The target is a TlpA family protein disulfide reductase from Thermodesulfobacteriota.

Target sequence: MRRWLVPLIGLTLLVLHTPASLAAEATALKGKQAASNGLLPVGSEALPFTLKDLDGNAVKLEDYRGKEAVLLTFWSFFCGPCREEIPLLDQILKKYEDKGFEILAINLDGPKLEKAVRRYLESNGFSFRVLWEEIEGVNYKTADAYGVAGTPSLVLVGKDGKVLWTHVGREEPEKIEEIVRKAIGAG

Starting minibinder: MLREYFTYEDARAAFLEVLKKQGKDESKYLRRFKRVWEKNAGKGGKRSSRKNQREVKDALADIINEVLE

Here is the predicted structure of the unmutated complex.
Amino acid sequence: MRRWLVPLIGLTLLVLHTPASLAAEATALKGKQAASNGLLPVGSEALPFTLKDLDGNAVKLEDYRGKEAVLLTFWSFFCGPCREEIPLLDQILKKYEDKGFEILAINLDGPKLEKAVRRYLESNGFSFRVLWEEIEGVNYKTADAYGVAGTPSLVLVGKDGKVLWTHVGREEPEKIEEIVRKAIGAG
Amino acid sequence: MLREYFTYEDARAAFLEVLKKQGKDESKYLRRFKRVWEKNAGKGGKRSSRKNQREVKDALADIINEVLE
């Protein structure tokens, strides 16, 4: 006679009490840790991407693995600090490009500015590679995945594909050059 | 989410560089640029919003492309 009362109470408690799976989902959603500046943390794997350059050629981050350290710079034509930093980044590129260093400059404005960006590179003698971010509505595919909240944002990816250094805003060129030398100097 | 805040003054400086290299009437185009900025981003140099920043960039790109033609 008492067996039916116990199963009904137990069943009700089991249905209402699954806190472990909810906590695990909440922890998993928080599992993507950002650095204090919001970018991918140092020591994490750089996220793969394939983006088109100014000429429409596909550029894959993974193609640099084992070959070059890659500085990612997320920038806009309308960003004053970006335009102040770019000449200094180009000087560093020219100094180290034959020593296993590359810059991928991911532009956040979209290809509607292609003529302006080309003219800017040509008139200043800049040789770094510009890639177009893929933008869908308010979503920036690569920038959002990297935790970019503003420009400029810098992410140095080592030859092993790991994030070695990150910075938000303009950085002193001597500091950037020091970090680049460390990234390539083992080779 | 990318919030990319840029100012009127920075955008104007980028456009002015384009105008100077193309030899265009700076006063005329800078007045148009300011009107387009105010219509899309609002007044003041600190305002491109997360909501409107793409529209601002597209509208400014239209003027820049006209100058570069």
């Amino acid at each position: 006679m008492r067996r039916w009362l116990v199963p009904l109470i137990g069943l009700t408690l089991l249905v209402l009490h699954t806190p472990a799976s909810l906590a695990a989902e909440a922890t998993a959603l928080k599992g993507k840790q950002a650095a204090s500046n919001g970018l991918l943390p140092v020591g994490s794997e750089a996220l793969p991407f394939t983006l088109k350059d100014l000429d429409g050629n596909a550029v894959k981050l993974e193609d640099y693995r084992g070959k070059e350290a890659v500085l990612l710079t997320f920038w806009s034509f309308f960003c004053g600090p970006c335009r102040e930093e770019i000449p200094l980044l180009d000087q560093i590129l020219k100094k180290y490009e034959d020593k296993g260093f590359e810059i991928l400059a991911i532009n956040l404005d979209g290809p509607k500015l292609e003529k302006a960006v080309r003219r800017y590179l040509e008139s200043n003698g800049f040789s770094f590679r510009v890639l177009w971010e893929e933008i869908e509505g308010v979503n920036y595919k690569t920038a959002d995945a990297y935790g970019v909240a503003g420009t400029p944002s810098l992410v140095l990816v080592g030859k092993d594909g790991k994030v070695l250094w990150t910075h938000v805003g303009r950085e002193e060129p001597e500091k950037i050059e020091e970090i680049v030398r460390k990234a390539i100097g083992a080779g | 989410m990318l919030r990319e805040y840029f100012t009127y003054e920075d955008a104007r400086a980028a456009f002015l560089e384009v105008l100077k290299k193309q030899g265009k009437d700076e006063s005329k185009y800078l007045r148009r640029f300011k009107r387009v900025w105010e219509k899309n981003a609002g007044k003041g140099g600190k305002r491109s919003s997360r909501k409107n920043q793409r529209e601002v960039k597209d509208a400014l790109a239209d003027i820049i492309n006209e100058v570069l033609e």

All structures and binding changes here were predicted by a computational model, not measured.

## Variant 1

With K21R/Q22E/D58T, the binder was predicted to bind about as tightly as the starting design, which remained the running best. On the first helix, Arg21 kept lysine's hydrogen bond to target Ser123, and Glu22 turned a glancing contact with target Arg119 into a salt bridge. On the third helix, Thr58 lay against target Lys112 but lost a backbone hydrogen bond to it, so the effects may have cancelled.

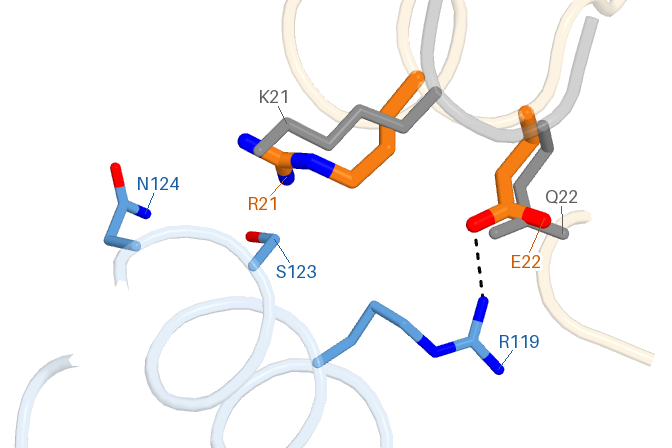
K21R and Q22E near target Arg119 and Ser123, with old side chains gray, new ones orange and target residues blue. The close-ups each come from a single predicted structure, whose polar contacts are dashed; the text counts only contacts that most of the models share.

## Variant 2

L2V/D10A/N65Q gave a predicted loss of affinity. Val2, in the N-terminal loop, only grazed the target. Ala10 gave up aspartate's contact with target Gly80, and the longer Gln65 moved its hydrogen bond from the backbone of target Lys112 to that of Lys115. Binder Asp58 also lost its backbone bond to target Lys112, which may have added to the cost.

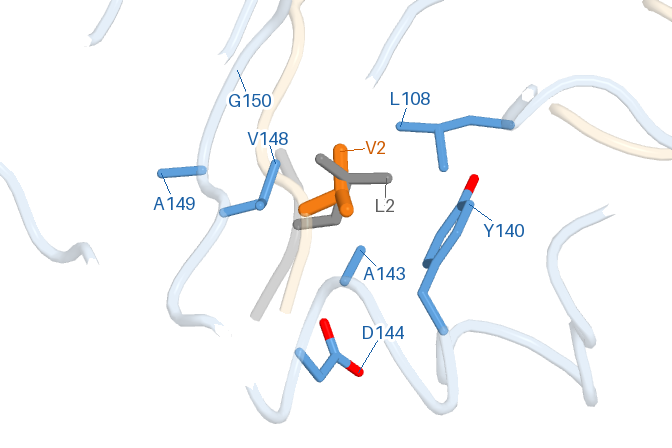
L2V beside target Leu108, Tyr140 and Ala149.

## Variant 3

Once Y5L/Q22E/L60W was in the sequence, predicted affinity was higher, and this became the running best. Leu5 made a backbone hydrogen bond to target Thr151, where tyrosine had no steady contact, and Glu22 again paired with target Arg119. Trp60 offered target Phe78 a broader, aromatic surface than leucine had. Binder Phe33 joined that cluster, and binder Arg50 reached target Val138. Any of the three mutations could have contributed.

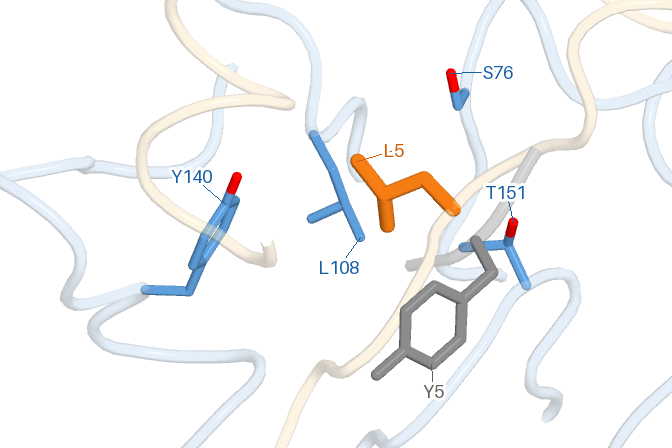
Y5L near target Leu108 and Thr151.

## Variant 4

With E22K/A61H/I64E, the binder appeared to bind far less tightly, and the model could not place it reliably. The old contacts suggest why. Lys22 put a positive charge where glutamate had paired with target Arg119, His61 added bulk by target Lys112 and Leu113, and Glu64 brought charge to a hydrophobic contact with target Phe78 and Leu113.

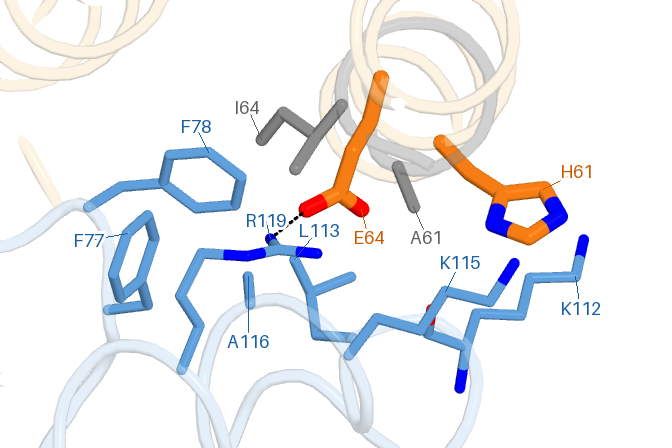
I64E and A61H with target Phe78, Lys112 and Leu113.

## Variant 5

V18M/E22W/K51F produced a large predicted loss. Met18 touched target Phe77 as valine had, while Phe51 found no steady partner. Trp22 rested against target Arg119 but could not balance its charge. The missing salt bridge was a plausible cause, along with a second one lost between binder Asp58 and target Lys112.

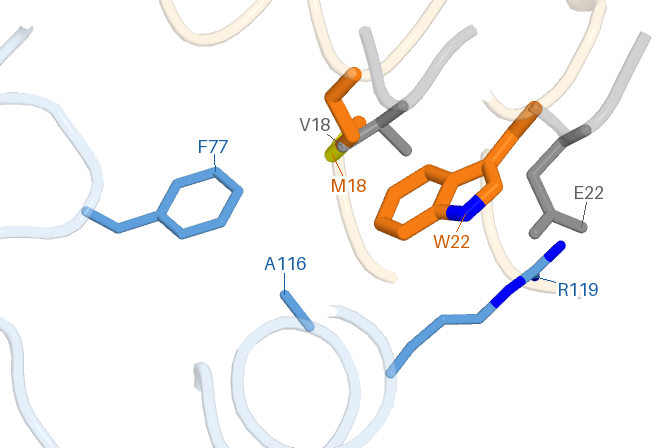
E22W and V18M with target Arg119 and Phe77.

## Variant 6

Once A14R/E22D/A61L was introduced, predicted affinity was lower. Arg14 hydrogen-bonded to the backbone of target Phe77, but sat close to target Arg83, where like charges probably repelled. The shorter Asp22 kept the salt bridge to target Arg119. Leu61 reached beyond alanine's contacts to target Phe78, while binder Phe33 lost touch with that ring.

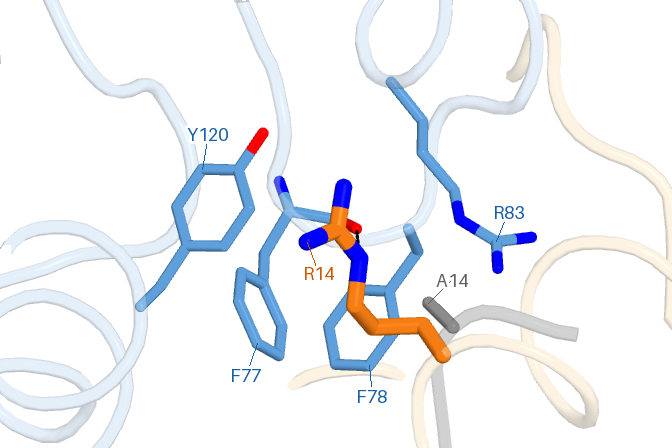
A14R among target Phe77, Arg83 and Tyr120.

## Variant 7

With R3L/D10E/K51E, the binder was predicted to bind more tightly, so these mutations joined Y5L/Q22E/L60W in the running best. Arg3 had made a backbone hydrogen bond to target Ala149. Leu3 instead nestled against target Tyr140, Val148 and Ala149, a patch suited to a nonpolar side chain, and binder Glu4 paired its backbone with target Ala149 and Thr151.

Glu10, longer than aspartate, hydrogen-bonded to the backbone of target Gly80 and touched Pro81. Position 51 still only brushed target Val138, making the other two mutations the likelier contributors.

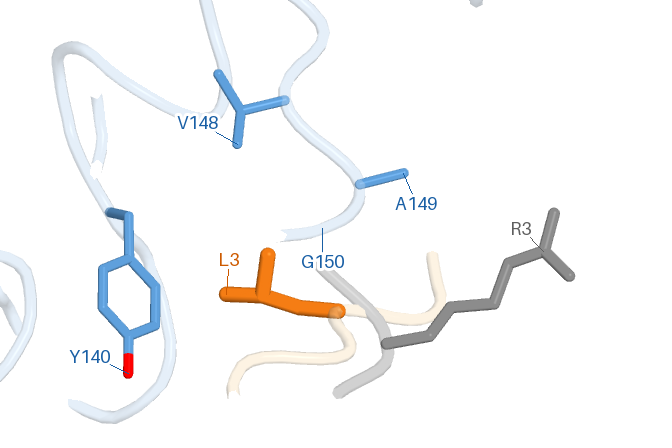
R3L against target Tyr140, Val148 and Ala149.

## Variant 8

E4K/K21R/A61K came out at predicted parity and was not kept. Lys4 preserved the backbone bonds to target Ala149 and Thr151 despite the charge reversal, while Arg21 lost the hydrogen bond to target Ser123. Lys61 kept alanine's contacts and added a hydrogen bond to the backbone of target Asp109, so a long side chain could apparently fit there.

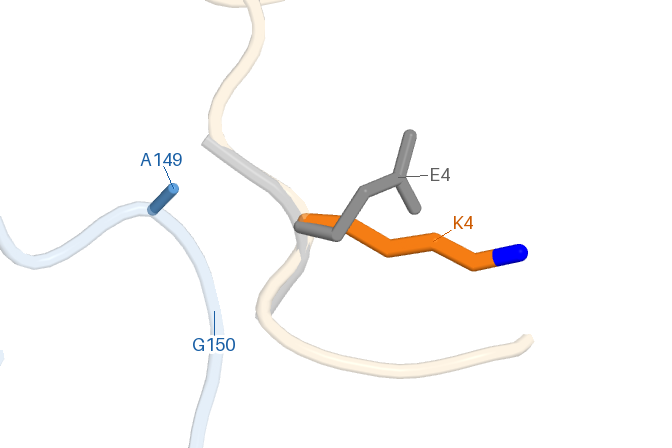
E4K beside target Ala149 and Gly150.

## Variant 9

Once I63V/I64V/L68E was in place, predicted affinity was much lower. Position 63 made no steady target contact either way. Val64 still touched target Phe78 and Leu113, but with one carbon fewer it may have filled the space poorly. Near the C-terminus, Glu68 lost leucine's contact with target Lys115 and hydrogen-bonded to target Ala116 and Arg119. These modest shifts did not readily explain so large a drop.

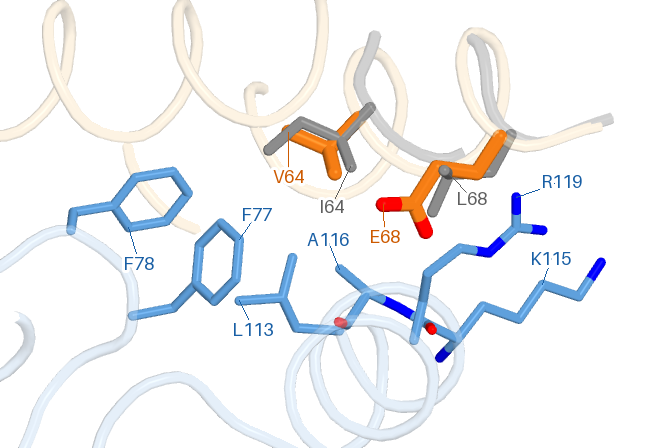
L68E and I64V with target Phe78, Leu113, Ala116 and Arg119.

## Variant 10

With M1E/E4V/L68E, the binder appeared just as tight in the model, and the running best stood. Residue 1 still had no steady partner, and Val4 kept both backbone bonds. Glu68 retained leucine's contacts with target Lys115, Ala116 and Arg119 and added hydrogen bonds. Its tolerance here pointed to the valines as the likelier problem in variant 9.

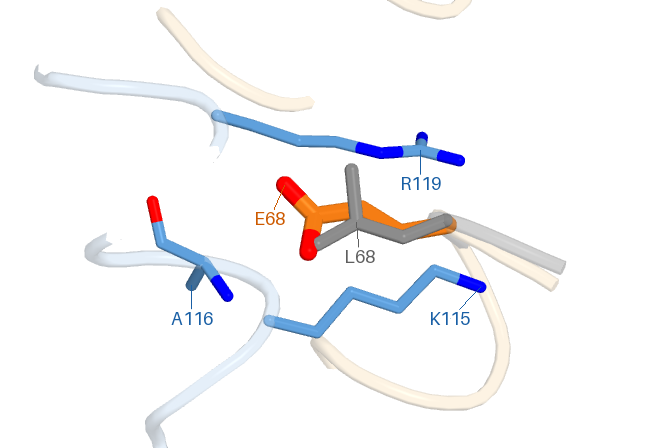
L68E beside target Lys115, Ala116 and Arg119.

## Variant 11

F6I/E51I/W60L brought a large predicted loss. Ile51, like glutamate, only skimmed target Val138. Ile6 and Leu60 both still touched target Phe78, but two aromatic partners had become smaller aliphatic ones. Binder Glu4 and Leu5 also lost their backbone bonds to target Thr151, suggesting that weaker packing around Phe78 had unsettled the loop.

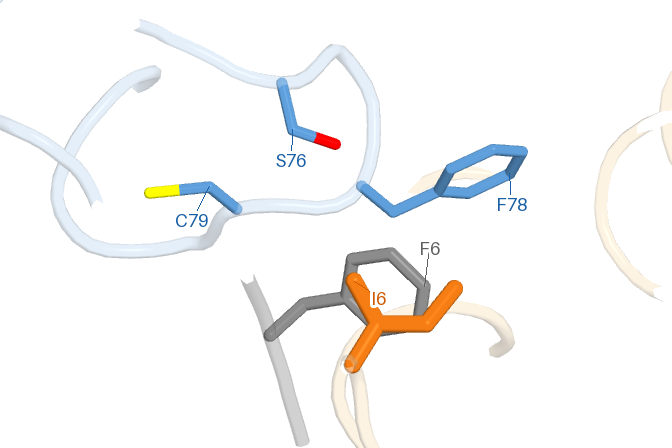
F6I beside target Phe78.

## Variant 12

Once K21M/E22I/L68E was in the sequence, predicted affinity fell sharply. Met21 traded the hydrogen bond to target Ser123 for contact with target Tyr120, and Ile22 could only lean on target Arg119. Glu68 took over the salt bridge, evidently without making up the difference, and the loop again lost its bonds to target Thr151. The first helix seemed to need polar residues here.

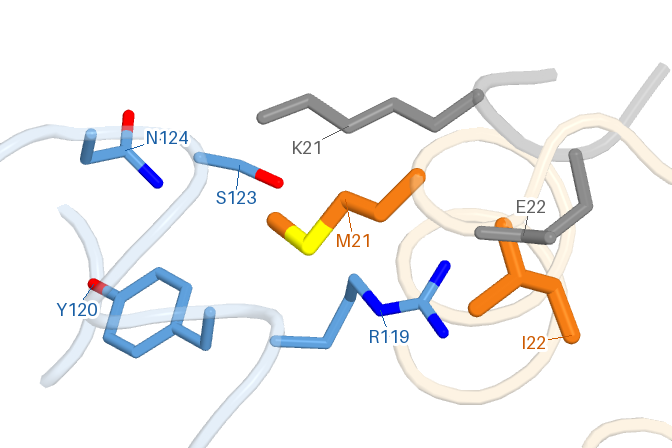
K21M and E22I with target Arg119, Tyr120 and Ser123.

## Variant 13

With L2E/K34R/L68E, the binder was predicted to bind about as tightly, leaving the running best unchanged. Glu2 only grazed target Ala149, as leucine had, and position 34 on the second helix still had no steady target contact. Glu68 repeated its contacts from variant 10, again with no clear benefit.

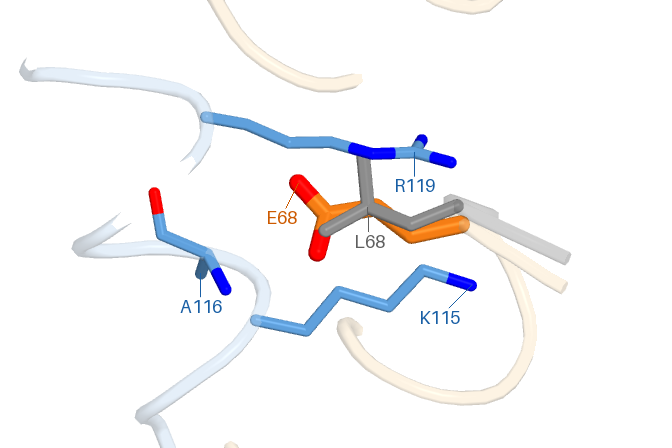
L68E with target Lys115, Ala116 and Arg119.

## Variant 14

L30A/K57H/I63V gave a predicted loss. His57 stayed against target Phe78 and Asp109 and hydrogen-bonded to the latter, but lacked lysine's bonds to target Tyr140 and the Leu108 backbone, perhaps for want of reach. Positions 30 and 63 had no steady target contacts, though trimming them could have loosened the binder's own packing.

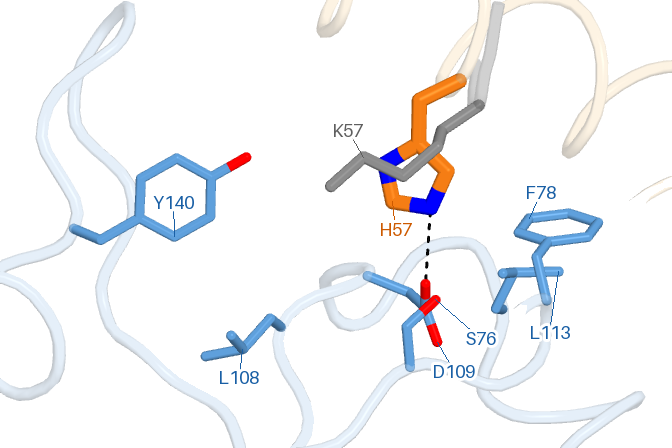
K57H among target Phe78, Leu108, Asp109 and Tyr140.

## Variant 15

Once F6L/E22D/A61M was introduced, predicted affinity was lower. Leu6 hardly reached target Phe78, and binder Leu3 came away from its nonpolar patch. Asp22 kept the salt bridge to target Arg119, while Met61 extended to target Phe78 and Asp109. As with Leu61, those extra contacts may have crowded the site.

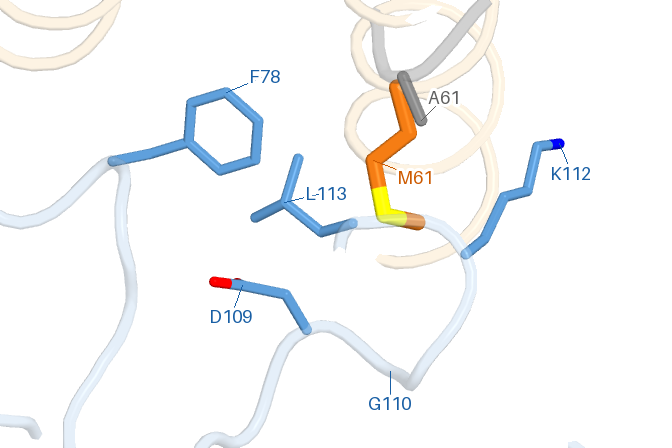
A61M near target Phe78, Asp109, Lys112 and Leu113.

## What this target wants

The best design overall was variant 7, carrying R3L/Y5L/D10E/Q22E/K51E/L60W.

Final sequence: MLLELFTYEEARAAFLEVLKKEGKDESKYLRRFKRVWEKNAGKGGKRSSRENQREVKDAWADIINEVLE

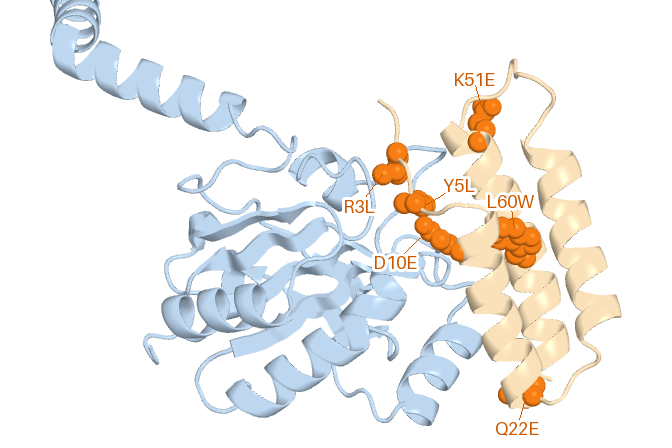
The final complex, with the target pale blue, the binder pale orange and side chains that differ from the start as orange spheres.

The predictions favored a hydrophobic cluster around target Phe78, with aromatics at binder positions 6, 33 and 60 and isoleucine at 64. In the loop, they favored leucines at 3 and 5, against target Tyr140 and Leu108 respectively, with backbone bonds to target Ala149 and Thr151. Position 4 bonded through its backbone and accepted varied side chains.

Around that core, the preferred binder residues were polar: Glu10 at target Gly80, Glu17 at target Arg83, Lys21 or arginine near target Ser123, Glu22 at target Arg119, Lys57 reaching target Leu108 and Tyr140, and Asp58 and Asp62 at target Lys112. Position 68 tolerated leucine or glutamate.

The changes to avoid, with the caution that none was tried alone, were shrinking or charging the hydrophobic partners of target Phe78, placing a positive charge beside target Arg83, replacing binder Glu22 with a basic or nonpolar residue, and putting leucine, methionine or histidine at binder position 61.